Shaping a helical minibinder to a bacterial cytidyltransferase-like protein

How does a small helical protein grip a surface where aromatic rings, charged side chains and exposed backbone lie side by side? Rings offer something to lean against, but polar groups give up water when covered and need suitable partners in return. Such a site lies on the target here, a bacterial cytidyltransferase-like domain-containing protein. Every structure is a prediction, and every binding outcome is computed from it rather than measured.

Target sequence: MQKRYHVGYIAGVFDLFHKGHLNLLRRAKEQCEYLLVGIVSDEQAIKNKKRSPYVCEQDRKEIVEACRYVDKAFILPYAASGTRDVYKKYHFDVQFSGSDYEHDSYWLEEQAWLRERGADLVFFPYTQSVSSTKLKEKMDDNGKPVLN

Starting binder sequence: SEEEEEEEEIETLERQLSGPKKRYAVLFLKMKILWKRIQRAKSEEEQEALEKELQKVRREYRKVLEQ

The binder's second and third helices face the target. Edits always name binder residues, and each mutant is built on the running best and compared with it.

Q: Binder E51, in the third helix, lies against target H91 and hydrogen-bonds to it. What does E51A do?

A: The modelled interface improves, and E51A is carried forward. Alanine only grazes H91, and binder R58 loses a hydrogen bond to target Y87. Lost contacts do not explain a gain, but perhaps a small side chain fits more easily beside H91.

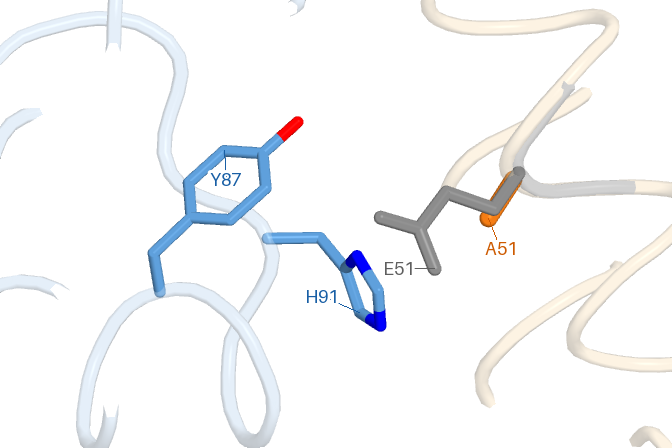
E51A near target Y87 and H91, with the old side chain gray, the new one orange and target residues blue. Each close-up shows one of several predicted models, with close polar atoms joined by dashes; the discussion ignores those that don't recur across predictions.

Q: Binder Y24 rests on target Q2, and M31 brushes target H6 and D93. R58 forms a salt bridge with D93 and bonds to the target backbone at H91 and F92, while R59 does so at E116. What follows from Y24K, M31S, R58Q and R59K?

A: Predicted binding is about the same, so the running best stays. K24 and S31 contribute little or no contact. Q58 gives up the backbone bonds but hydrogen-bonds to D93, and K59 keeps its bond while adding contact with target R117 and G118. Gains and losses may cancel.

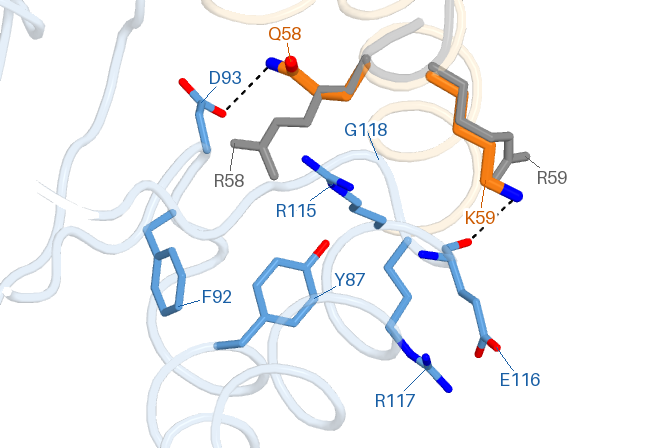
R58Q and R59K near target D93, E116, R117 and G118.

Q: In the second helix, binder F28 lies across target Q2, Y5, H6 and E33, and K32 touches H6 and pairs with E33. Y24 meets Q2, while P20 is off the interface. How do P20G, Y24R, F28R and K32R fare?

A: They are predicted to impair binding and are dropped. R32 keeps the lysine's contacts, but R24 leaves Q2. R28 bonds to target Q2, E33 and the K3 backbone while abandoning Y5 and H6. Polar bonds may be a poor substitute for the ring, though any of the edits could contribute.

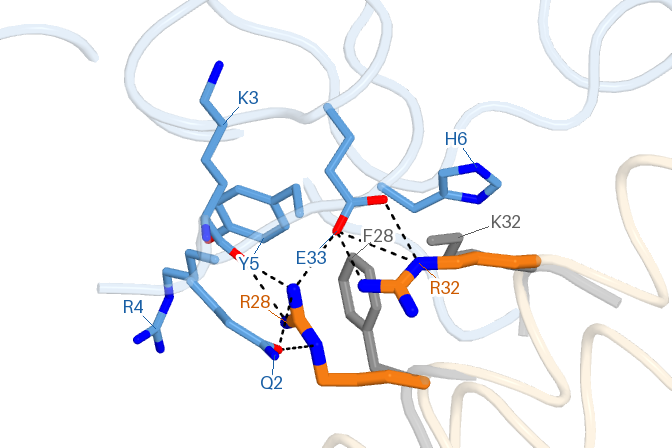
F28R and K32R near target Q2, K3, Y5, H6 and E33.

Q: What happens with F28A alone, at the binder position spanning target Q2, Y5, H6 and E33?

A: The modelled interface deteriorates, and F28 stays. Alanine just reaches Q2, and a new contact between binder W35 and target Y34 does not compensate. This loss belongs to position 28, probably because a methyl group cannot cover the patch as a ring does.

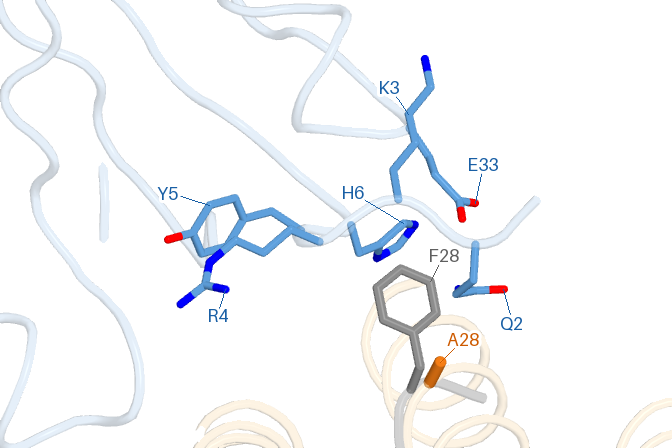
F28A near target Q2, Y5, H6 and E33.

Q: Binder W35 sits against target H6, V7 and H91 and bonds to the Y90 backbone. F28 covers the neighboring patch, while E6 and K21 have no lasting contact. What comes of E6D, K21R, F28R and W35Y?

A: The mutant is predicted to impair binding severely and is discarded. Y35 keeps the tryptophan's partners, while R28 again trades target Y5 and H6 for polar bonds. The lost phenylalanine is a likely cause, and the smaller ring at 35 may add to it.

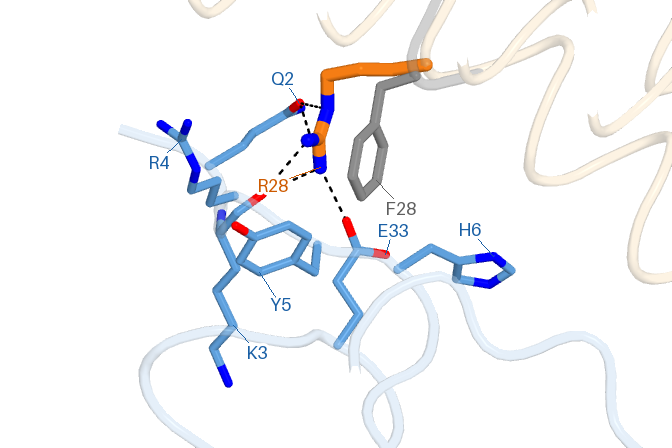
F28R beside the target stretch from Q2 to H6, and E33.

Q: Binder I38 contacts target H91, Q39 skims target Y90, and L17 sits in a loop off the interface. What about L17Y, I38L and Q39M?

A: Together they are predicted to improve binding, and all enter the running best. L38 holds on to H91, M39 settles against both Y90 and H91, and Y17 stays clear. Flexible, nonpolar methionine plausibly suits these rings, although its share is not isolated.

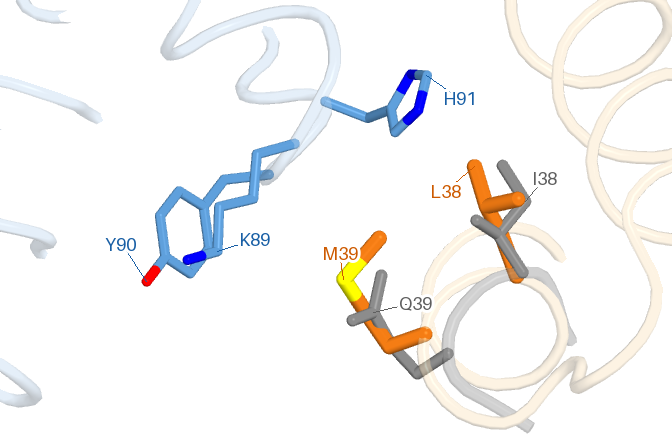
Q39M and I38L near target K89, Y90 and H91.

Q: Binder R62 lies along target R115 and bonds to the backbone of R115 and A119. L38 meets target H91, and F28 the patch around Y5. What is the effect of F28R, L38M and R62E?

A: The modelled interface deteriorates sharply, so none is kept. M38 still reaches H91, but R28 leaves Y5 and H6, and E62 only grazes target G118. Glutamate cannot donate hydrogen bonds to backbone carbonyls as arginine can, which probably compounds the loss of the ring.

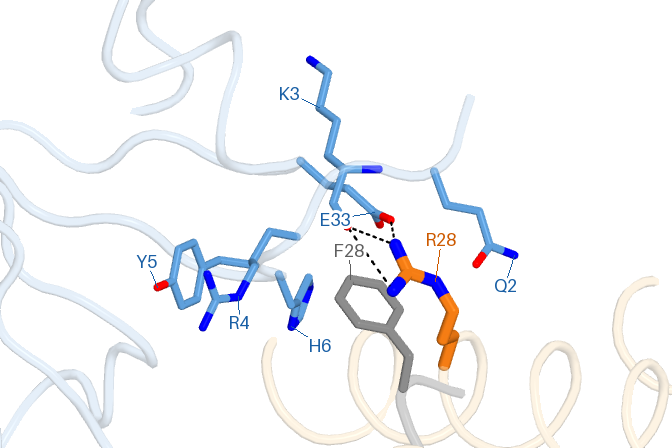
F28R near target Q2, K3, Y5, H6 and E33.

Q: Binder A51 brushes target H91, F28 covers the Y5 patch, and R62 holds the backbone at target R115 and A119. How do F28Q, A51Q and R62D turn out?

A: Predicted binding falls steeply, and the running best stands. Q28 makes only glancing contacts, while Q51 rests on H91. D62 finds a salt bridge with target R4 but loses the backbone bonds. That charge pair seems insufficient to replace what the ring and the arginine supplied.

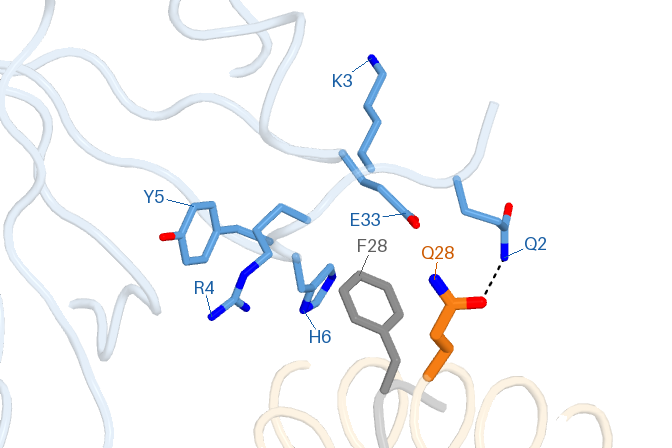
F28Q near target Q2, K3, Y5, H6 and E33.

Q: Binder L65 leans on target R4, M39 on Y90 and H91, and F28 on the Y5 patch, while M31 skims H6 and D93. What results from F28R, M31L, M39T and L65E?

A: These edits are predicted to impair binding greatly and are set aside. E65 pairs with target R4 and R28 with E33, while L31 remains peripheral. However, T39 loses its hold on the target, and R28 leaves Y5 and H6. Lost nonpolar contact likely outweighs the new salt bridges.

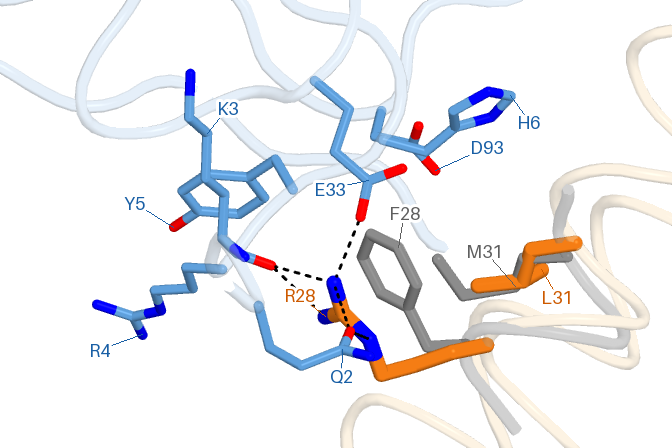
F28R and M31L near target Y5, H6, E33 and D93.

Q: Binder K63, in the third helix, has no regular partner on the target. What does K63R do?

A: The modelled interface is essentially unchanged, and K63 stays. Arginine finds no partner either, as might be expected of a swap that preserves charge away from the contact surface.

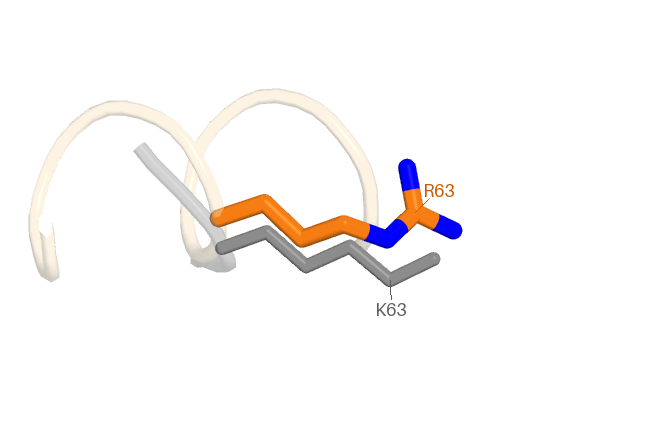
K63R, with no target residue close enough to be drawn.

Q: Binder Q55 rests on target R117, and L65 on R4. R58 touches target D93 and G118 and bonds to the backbone of H91 and F92. How do Q55N, R58I and L65F fare?

A: The modelled interface deteriorates markedly, and the mutant is dropped. N55 adds backbone bonds at R117 and G118, and F65 stays on R4, but I58 makes little contact. Since glutamine at 58 was tolerated in another combination, the trouble may be a nonpolar, branched side chain in a polar spot.

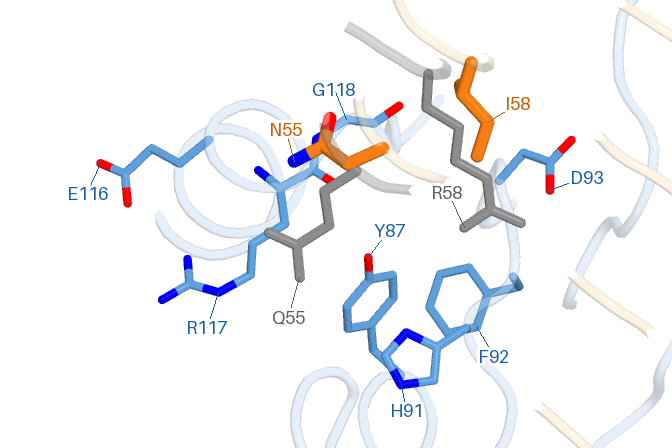
R58I and Q55N near target H91, F92, D93, R117 and G118.

Q: Binder F28, W35 and L38 together cover a strip including target Y5, H6, V7 and H91, and R58 holds the backbone at H91 and F92. What follows from F28V, W35M, L38V and R58N?

A: Predicted binding suffers heavily, and nothing carries forward. The mutant cannot be placed reliably on the target, so its contacts are unknown. Shrinking so many central side chains probably removes too much of the fit.

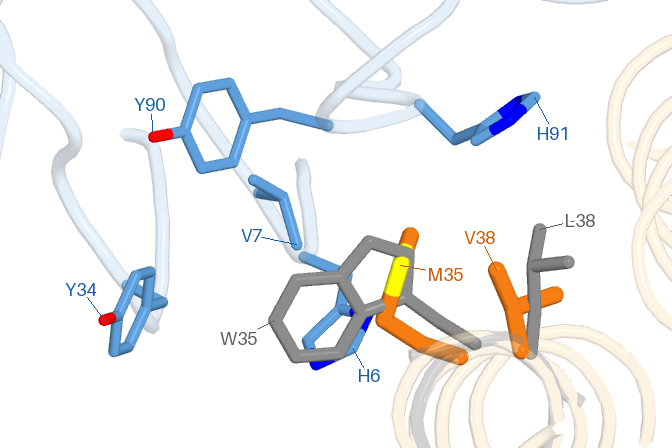
W35M and L38V, laid onto the earlier design's pose, near target H6, V7, Y34, Y90 and H91.

Q: Binder R59 bonds to the backbone of target E116, L65 leans on target R4, and Q16 and P20 are off the interface. What about Q16R, P20L, R59K and L65R?

A: The modelled interface improves, making this mutant the running best. K59 keeps the bond and adds contact with target R117. R65 lies along both R4 and Y5, despite sharing R4's charge. The added contact may help, and replacing proline may steady the second helix, but no edit can be credited alone.

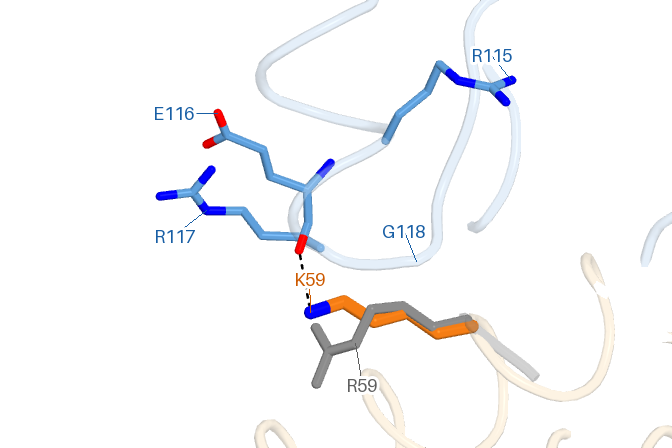
R59K near target R115, E116, R117 and G118.

Q: Binder Q55 touches target R117, while E45 and K63 have no lasting partners. What comes of E45K, Q55E and K63R?

A: They are predicted to impair binding substantially and are not kept. The binder shifts, E55 loses R117, and contacts made by binder Y24, M39 and R58 drop away. K63R was neutral alone, so suspicion falls on the other edits, though the contacts do not explain the shift.

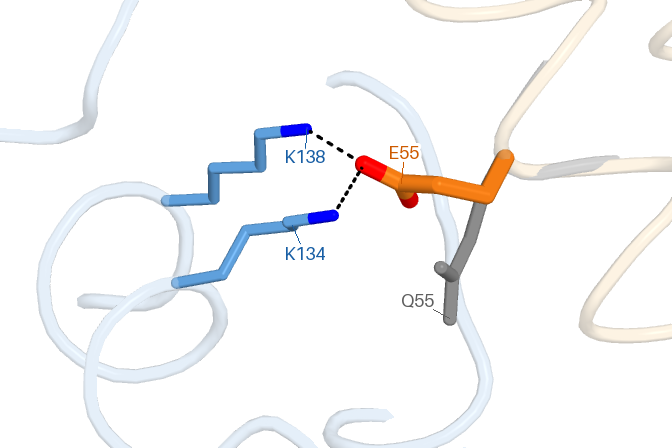
Q55E, with the old binder laid onto the new pose, near target K134 and K138.

Q: Binder M31 grazes target H6 and D93, A51 grazes target H91, and E66 is off the interface. How do M31N, A51F and E66N turn out?

A: Predicted binding is far weaker, and the running best holds. Yet N31 hydrogen-bonds to D93, and F51 lies against target Y87 and H91. These gains leave the result unexplained, although crowding at 51 would agree with the earlier benefit of alanine.

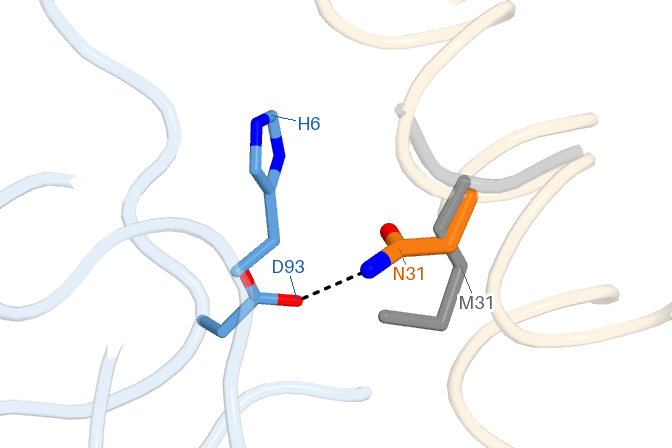
M31N near target H6 and D93.

Q: Binder K32 pairs with target E33, M39 covers Y90 and H91, R58 holds the backbone at H91 and F92, and M31 skims H6 and D93. What is the effect of M31Q, K32L, M39R and R58Y?

A: The modelled interface deteriorates drastically, and the edits are discarded. No trustworthy binding arrangement emerges. Removing the charge that faces E33, adding one beside the target's rings and putting a bulky ring at 58 could each contribute.

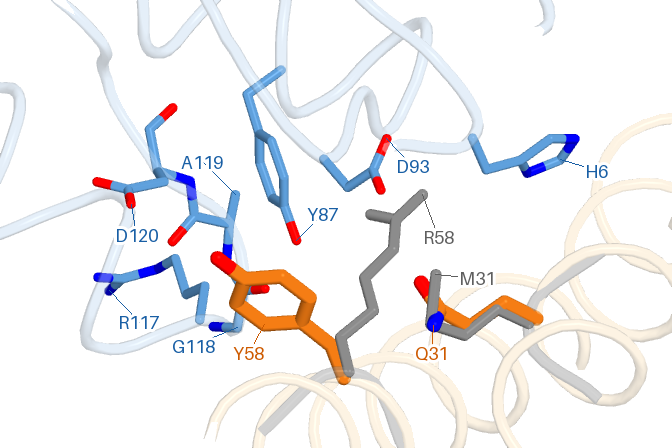
R58Y and M31Q, laid onto the earlier design's pose, near target H6, Y87, D93 and G118.

Q: Binder Y24 rests on target Q2, M31 brushes H6 and D93, and Q55 meets R117. What do Y24K, M31S and Q55R do?

A: Predicted binding hardly moves, so the running best is retained. K24 only skims Q2, S31 falls out of contact, and R55 stays against R117. Y24K and M31S again appear in a neutral mutant, suggesting that these positions carry little of the interface.

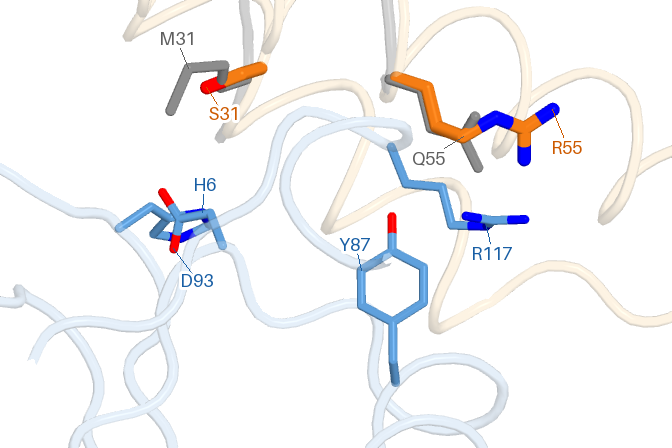
Q55R and M31S near target H6, Y87, D93 and R117.

The best design overall carries Q16R, L17Y, P20L, I38L, Q39M, E51A, R59K and L65R. Its modelled interface is confidently placed and far better than the starting one.

Final binder sequence: SEEEEEEEEIETLERRYSGLKKRYAVLFLKMKILWKRLMRAKSEEEQEALAKELQKVRKEYRKVREQ

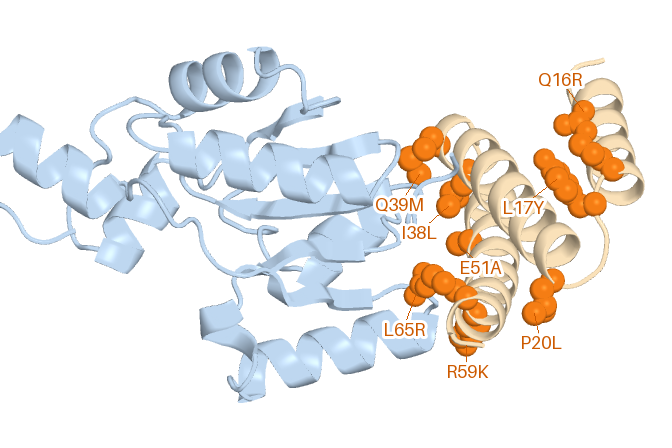
The whole final complex, with the target pale blue, the binder pale orange and side chains that differ from the start as orange spheres.

For this target, the predictions favor a second helix with broad aromatic and nonpolar side chains: F28 over target Y5 and H6, W35 against H6, V7 and H91, and L38 and M39 around H91 and Y90. Binder K32 supplies a positive partner for target E33. On the third helix, they favor a small residue at 51 and long hydrogen-bond donors at 58, 59 and 62 that reach the target backbone, with R65 lying along target R4 and Y5. Binder positions 24, 31 and 63 look more forgiving.

The predictions argue against giving up the ring at 28, placing acids at 55 or 62, and putting nonpolar or aromatic side chains at 58. Only the preferences for F28 and A51 rest on single edits, and the others are inferred from combinations and contacts. An extra salt bridge or hydrogen bond is no reason to accept an edit that uncovers the target's rings or lets go of its backbone.